The target is a bacterial nucleotidyl transferase of the AbiEii/AbiGii toxin family, or possibly one domain of it: MKLKDELLKIVVRLDQAGIDYALCGGLAVAVHGHPRMTKDIDILIRPESLEAAKAALADIAYDLESGLFRFNPNTDQESQMYRVSRAEDHHLMTLDLMLVAPVFEPVWNDRETVSLGGIAIKVVSKKGLITMKNVAGRPQDIADIDALRRLDGE

The starting design is a 90-residue minibinder: GEEEHDERMREMTRKNLPVDLKFYARYTRSKVREARARGEKITREVYKRLAREAYRDNPQIQEAVALIERYLGITLEEIVDYLARVYFAQ

Predicted structure:
């Protein structure tokens, strides 16, 4: 199974349903020139789009729901993510729908468009990706920030 | 710090548990179909053996079980027993 092909199916379905989005997370790091192994697909969407996104993604078999996860609760950096999965043959594929929170509004507004697999996809900018990873603060996020800053010619 | 990380992981593992168990059950059913094709009668003990084979054969199931054991204190054998109970309650 190729994550790129799954990403393209997801993006096409979201576009068909009129749901605005941006690629984020590990695949977005790869799109910005720092490829690394990643297992999950992370998509930023508006909170008000969540129910429509769940319905649209269920049509392409993303119908196993882990539900809503909260991060940094009760702070000005609080955010939420909704996880859905697809079981295909002998593999479980996970899609994390990151919900735009106030801390991420600048990230949303600064989205970029890139070409992948012959289609235009929306992706968070390098700056936006650094912002999201700084909020998460995990060791891999710190490594990704360092790599992204080197690509900017720091 | 470490306690907040563990609590976050426990909550994530708990929320993922129904999805992980559904995936484990689905993969085990593929082994049940193969066993039936070989002429085996699916008793509770045969089902449990097949579920253990599914665990042995699938890295995603191994990874899920490791998290469930570490953060929820539920062992592989308890999971296998649960899957068998669900399968034979239908």
């Amino acid at each position: 199974m190729k994550l790129k092909d799954e990403l393209l199916k997801i993006v096409v379905r979201l576009d068909q349903a009129g749901i605005d989005y941006a690629l984020c997370g590990g695949l977005a790091v790869a799109v910005h020139g720092h490829p690394r192994m990643t297992k999950d697909i992370d998509i930023l969407i508006r909170p008000e789009s969540l129910e429509a996104a769940k319905a649209a993604l269920a049509d392409i078999a993303y119908d196993l729901e882990s539900g809503l996860f909260r991060f940094n609760p009760n702070t000005d950096q609080e955010s939420q993510m909704y996880r859905v999965s697809r079981a295909e043959d002998h593999h479980l594929m996970t899609l994390d729908l990151m919900l735009v929170a106030p801390v991420f509004e600048p990230v949303w507004n600064d989205r970029e468009t890139v070409s992948l697999g012959g289609i235009a996809i929306k992706v968070v900018s390098k700056k936006g990706l650094i912002t999201m990873k700084n909020v998460a603060g995990r060791p891999q996020d710190i490594a990704d920030i360092d790599a992204l800053r080197r690509l900017d010619g720091e | 710090g470490e306690e907040e990380h563990d609590e976050r992981m426990r909550e994530m593992t708990r929320k993922n548990l129904p999805v992980d168990l559904k995936f484990y059950a689905r993969y085990t059913r593929s082994k049940v179909r193969e066993a039936r094709a070989r002429g085996e009668k699916i008793t509770r003990e045969v089902y449990k053996r097949l579920a253990r084979e599914a665990y042995r054969d699938n890295p995603q199931i191994q990874e899920a079980v490791a998290l469930i054991e570490r953060y929820l204190g539920i062992t592989l054998e308890e999971i296998v027993d649960y899957l068998a109970r669900v399968y034979f309650a239908q």

The site is a patch of target strands and neighboring loops. The binder's first helix runs past target F71, F69, S66, L64 and L92 to the loop holding H90, while its third helix reaches target L92 and K39. All structures and binding outcomes here are computed predictions, untested by experiment. Mutations always refer to the binder, and each trial is compared with the current lead, initially the starting design.

Trial 1 combines K15H, F23Y, R26Y and E63M. K15 hydrogen-bonds to the target's L68 backbone and lies against its F69, F23 covers target H90, H91 and L92, R26 meets target L64, and E63 forms a salt bridge with target K39. Predicted binding is much weaker, and the model cannot place the variant reliably. Methionine cannot keep a salt bridge, but any of the four changes could be responsible.

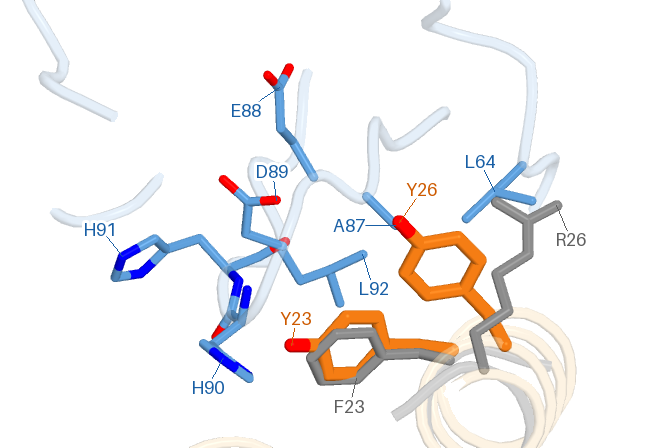
F23Y and R26Y near target L64, H90, H91 and L92, with old side chains in gray, new ones in orange and target residues in blue. Each close-up shows one of several predicted models, with close polar atoms joined by dashes; a bond that most other predictions lack is treated as absent in the text.

Trial 2 makes D6E, N16D, Y27T and R38K. N16 hydrogen-bonds to target S66 and Y27 rests on target H90, while D6 and R38 have no lasting target contact. The variant is far less likely to bind, by the model, and its placement is uncertain. Positions 16 and 27 are the natural suspects, since they face the target.

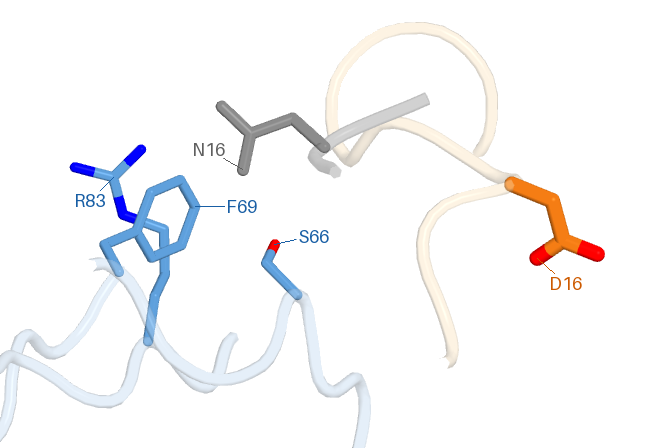
N16D, overlaid on the earlier pose, beside target S66, F69 and R83.

Trial 3 brings M12I, R26H, Q60W and E63D. M12 lies on target F69, R26 on target L64, and E63 pairs with target K39. Q60 contacts target H91 and L92 and hydrogen-bonds to the L92 backbone. The set is predicted to weaken binding sharply, leaving no dependable pose. A bulky tryptophan may be unable to reproduce glutamine's backbone bond.

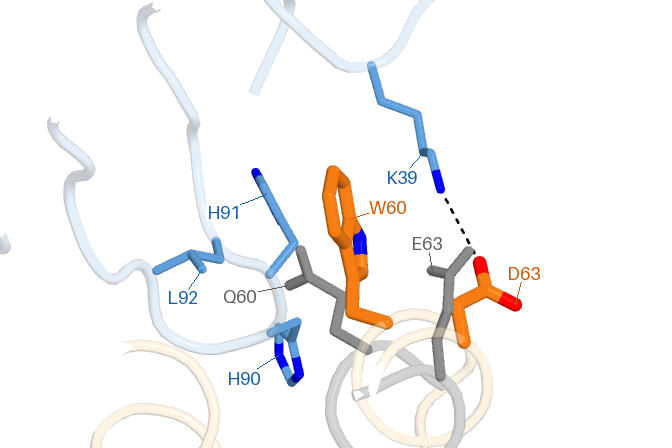
Q60W and E63D with target K39, H90, H91 and L92.

Trial 4 pairs R8Q with N16D. R8 leans on target F71, and N16 bonds to target S66. Predicted binding is much weaker, with no trustworthy placement. Shortening the arginine and adding a negative charge may unsettle this design, though there are no modelled contacts to confirm it.

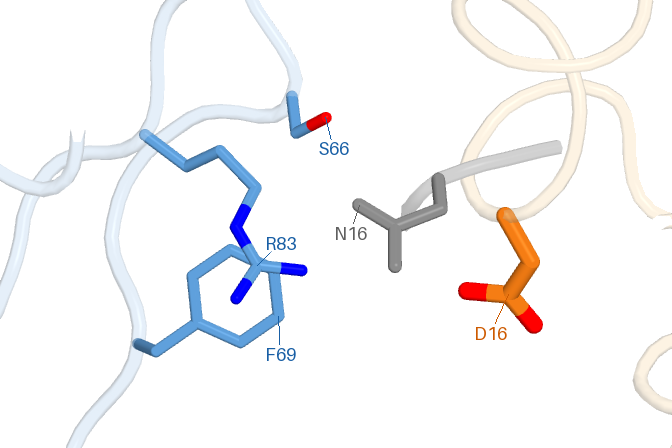
N16D superimposed on the earlier pose, with target S66, F69 and R83.

Trial 5 makes M12Q, V19L, F23P and Y27F. These positions touch, in order, target F69, the target's L64, E65 and L92, its H90 to L92 stretch, and its H90. The model finds binding far less likely and settles on no pose. Proline is a plausible cause, since it removes the aromatic ring and tends to disrupt a helix.

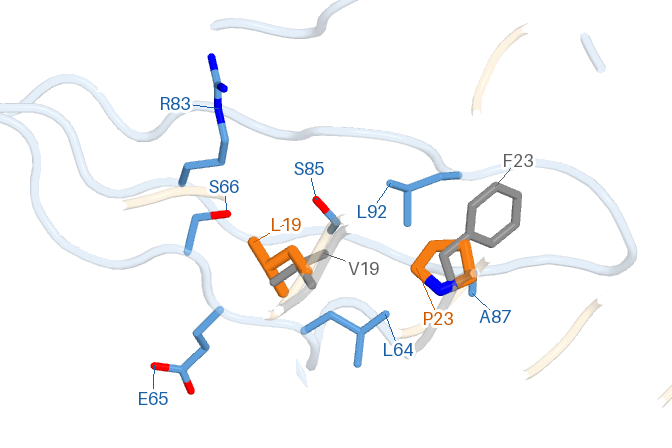
V19L and F23P, laid onto the earlier pose, near target L64, E65, A87 and L92.

Trial 6 introduces Y27A and S30A. Y27 rests on target H90, which S30 only grazes. Predicted binding is much stronger, and this becomes the current lead. A27 brushes target D89 and A30 sits against it. R26 gains a hydrogen bond to the target's A87 backbone and contact with its E88, while Q60 stops resting on target H91. Smaller side chains may let the helix settle closer to this loop, and alanine also favors helices, but the two mutations share the credit.

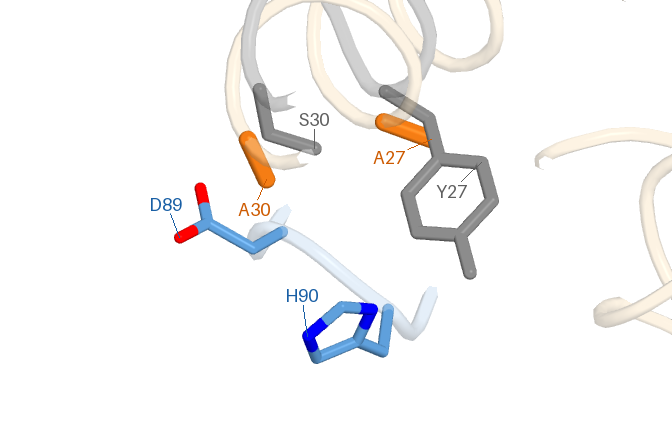
Y27A and S30A beside target D89 and H90.

Trial 7 tests A27G and E63Q. A27 lightly touches target D89, and E63 is salt-bridged to target K39. The pair is predicted to weaken binding. G27 still brushes D89, and Q63 keeps a hydrogen bond to K39 without the charge pairing. Either that lost attraction or glycine's loosening of the helix could explain the decline.

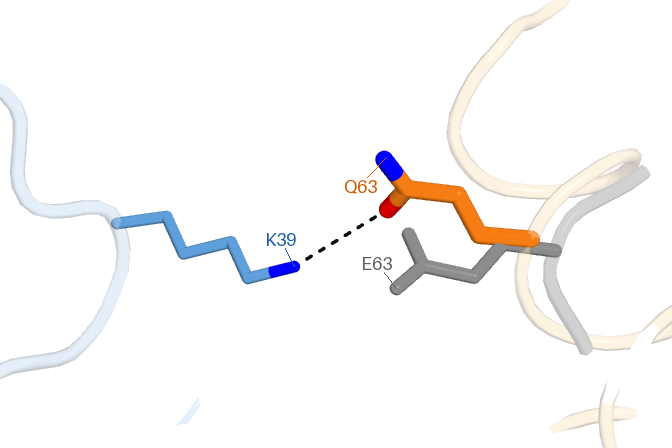
E63Q facing target K39.

Trial 8 makes D20L and Q60L. D20 grazes target L92, while Q60 lies against that residue and bonds to its backbone. Predicted binding is much weaker, and no reliable pose emerges. Leucine may look well matched to a leucine neighbor, but its side chain cannot supply the hydrogen bond at position 60.

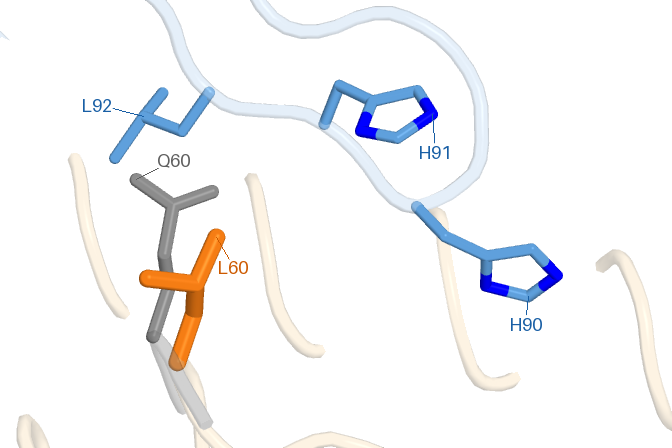
Q60L near target H90, H91 and L92.

Trial 9 combines F23Y and A27L. F23 nestles among target A87, H90, H91 and L92, and A27 skims target D89. By the model, the variant is far less likely to bind. Y23 trades close contact with H90 for hydrogen bonds to the H90 and H91 backbone, and L27 only skims D89. R26 loses target E88, and A30 and R33 lose their contact and salt bridge with D89. The added bulk probably pushes the helix away from the loop, outweighing the new bonds.

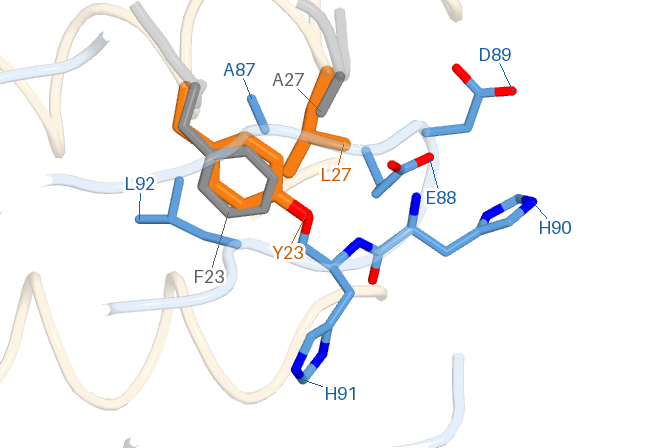
F23Y and A27L against target A87 through L92.

Trial 10 makes M12R and R26I. M12 lies on target F69. R26 runs along target A87, E88 and D89, with a backbone bond to A87 and a salt bridge to D89. Predicted binding is essentially unchanged, so the current lead stays. R12 reaches both target F69 and F71, I26 just brushes the arginine's former partners, and K22 now leans on target L64. Either R26's bonds matter little or the gains offset their loss.

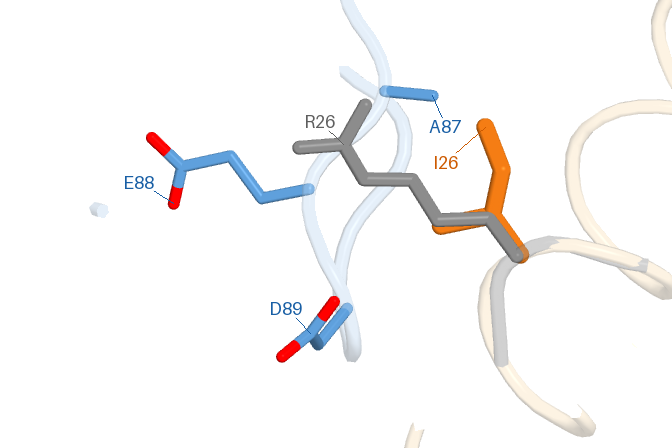
R26I alongside target A87, E88 and D89.

Trial 11 pairs K15P with R26E. K15 holds the target's L68 backbone and F69, and R26 pairs with target D89. These mutations are predicted to weaken binding greatly, and the pose becomes uncertain. Proline would lose the backbone bond and strain the helix, while glutamate may be repelled by the target's acidic E88 and D89.

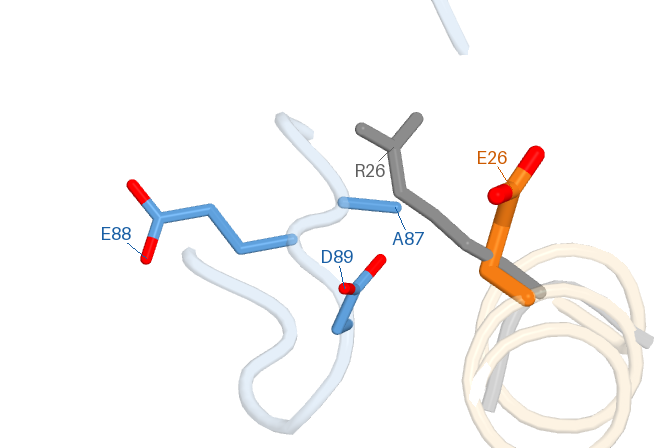
R26E, placed on the earlier pose, with target A87, E88 and D89.

Trial 12 introduces K22V and N58S. K22 has only glancing contact with target L64, and N58, in a binder loop, hydrogen-bonds to the target's H90 backbone. Predicted binding is much weaker, without a dependable placement. Serine may be too short to make that bond, and valine is a poor helix former.

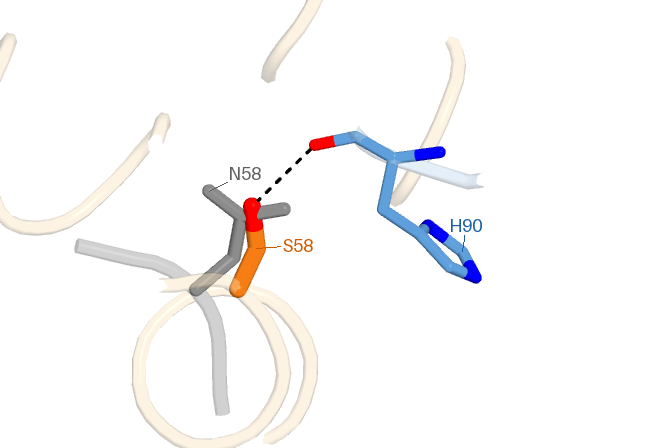
N58S next to target H90.

Trial 13 combines R8Q, N16D, D20Y and R26I. In the current lead, R8 has no steady contact, N16 bonds to target S66, D20 grazes target L92, and R26 engages target A87, E88 and D89. Predicted binding is stronger, and this variant becomes the current lead. D16 keeps the S66 bond and adds a salt bridge to target R83, Y20 lies against L92, and K22 meets target L64. Q8 brushes target F71, and I26 touches A87 to D89 only lightly. The new charge pair and aromatic contact plausibly help, though neither is isolated. R8Q and N16D fared poorly in trial 4, so their effect evidently depends on the surrounding sequence.

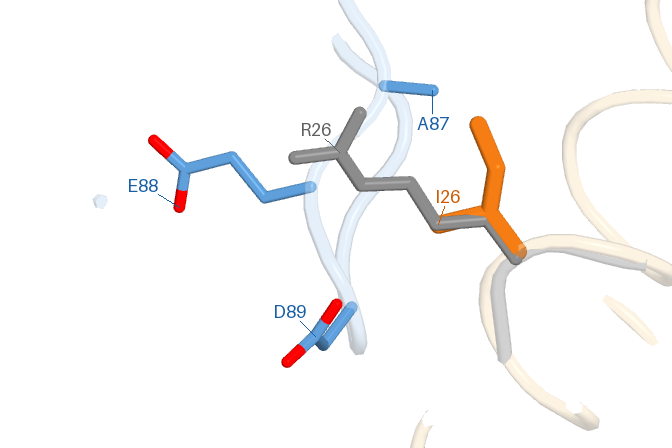
R26I beside target A87, E88 and D89.

Trial 14 makes Q8I, M12L, Q60K and E63D. Q8 brushes target F71, M12 rests on target F69, Q60 hydrogen-bonds to target H91 and the L92 backbone, and E63 pairs with target K39. The model rates binding as far less likely. I8 and E11 reach F69, but L12 only skims it, and K60 loses the glutamine's bonds. D63 keeps the salt bridge. I26 gains target D89 as A30 loses it, and V19 leaves L92. Loosening around L92 is a likely cause.

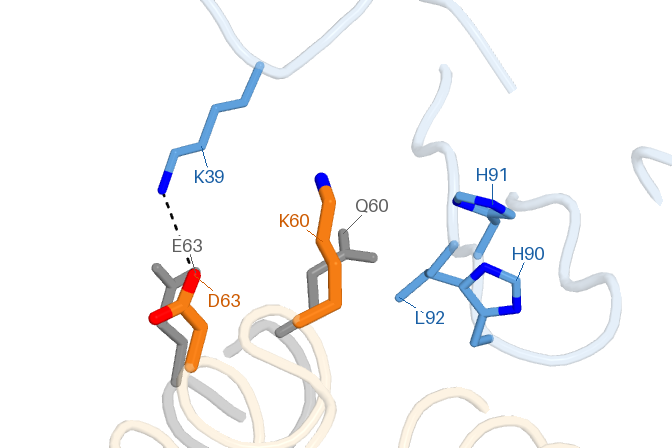
Q60K and E63D near target K39, H90, H91 and L92.

Trial 15 tests D16E and F23H. D16 bonds to target S66 and R83, and F23 sits among target A87, H90, H91 and L92. Predicted binding is much weaker. E16 keeps both interactions, but H23 loses H90, Y20 leaves L92, and E63 loses its bridge to target K39. The smaller, more polar ring probably fills this spot poorly, though the longer glutamate could also shift the helix.

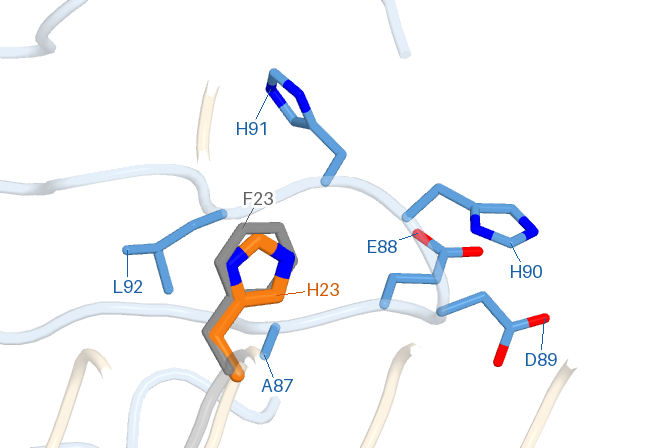
F23H among target A87, H90, H91 and L92.

Trial 16 pairs V19T with A27E. V19 contacts target L64, E65 and L92, and A27 grazes target D89. Predicted binding stays about the same, and the current lead is kept. T19, similar in shape to valine, retains L64 and L92. E27 lies against target H90 and hydrogen-bonds to it, perhaps compensating as A30 and R33 lose D89. Position 27 can therefore hold more than a tiny side chain.

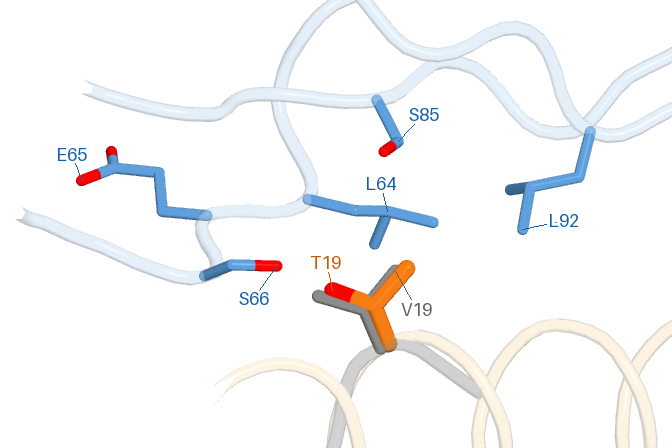
V19T near target L64, E65 and L92.

Trial 17 makes D16N, V19F, K22E and N58D. D16 engages target S66 and R83, V19 and K22 both meet target L64, and N58 bonds to the target's H90 backbone. The set is predicted to weaken binding severely, with no reliable pose. Asparagine gives up the charge pair, phenylalanine may crowd valine's space, and aspartate lacks asparagine's hydrogen-bond donor, so the cause remains open.

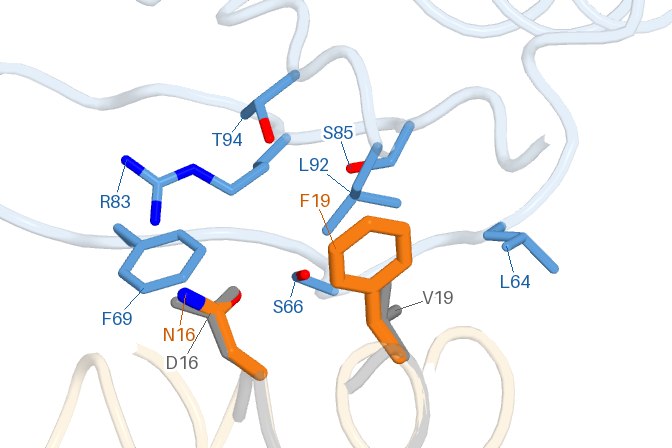
V19F and D16N, overlaid on the earlier pose, near target L64, S66, R83 and L92.

The best design overall comes from trial 13 and carries R8Q, N16D, D20Y, R26I, Y27A and S30A. Its modelled interface is confident, and its predicted binding is much stronger than the starting design's.

Its sequence is: GEEEHDEQMREMTRKDLPVYLKFYAIATRAKVREARARGEKITREVYKRLAREAYRDNPQIQEAVALIERYLGITLEEIVDYLARVYFAQ

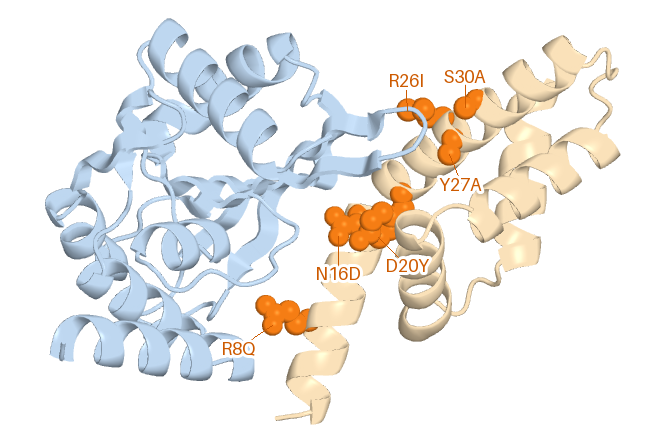
The final complex, with the target in pale blue, the binder in pale orange and side chains that differ from the start as orange spheres.

For this target, the predictions favor a helix with a compact, branched residue at 19, phenylalanine at 23 and tyrosine at 20, gathered around target L92, with 19 and K22 also covering target L64. At one end, a long side chain at 12 and lysine at 15 meet target F69. At the other, alanines at 27 and 30 suit the target's D89 and H90 loop, although glutamate at 27 is tolerated.

Around this core, the predictions favor aspartate at 16 for target S66 and R83 once the other mutations are present, an acid at 63 for target K39, and the amides N58 and Q60 for the target's H90 and L92 backbone. They argue against proline or glycine in the first helix, more polar rings at 23, large side chains at 19, an acid at 26, and replacing either amide. Every trial changes several residues at once, so each of these preferences remains an inference.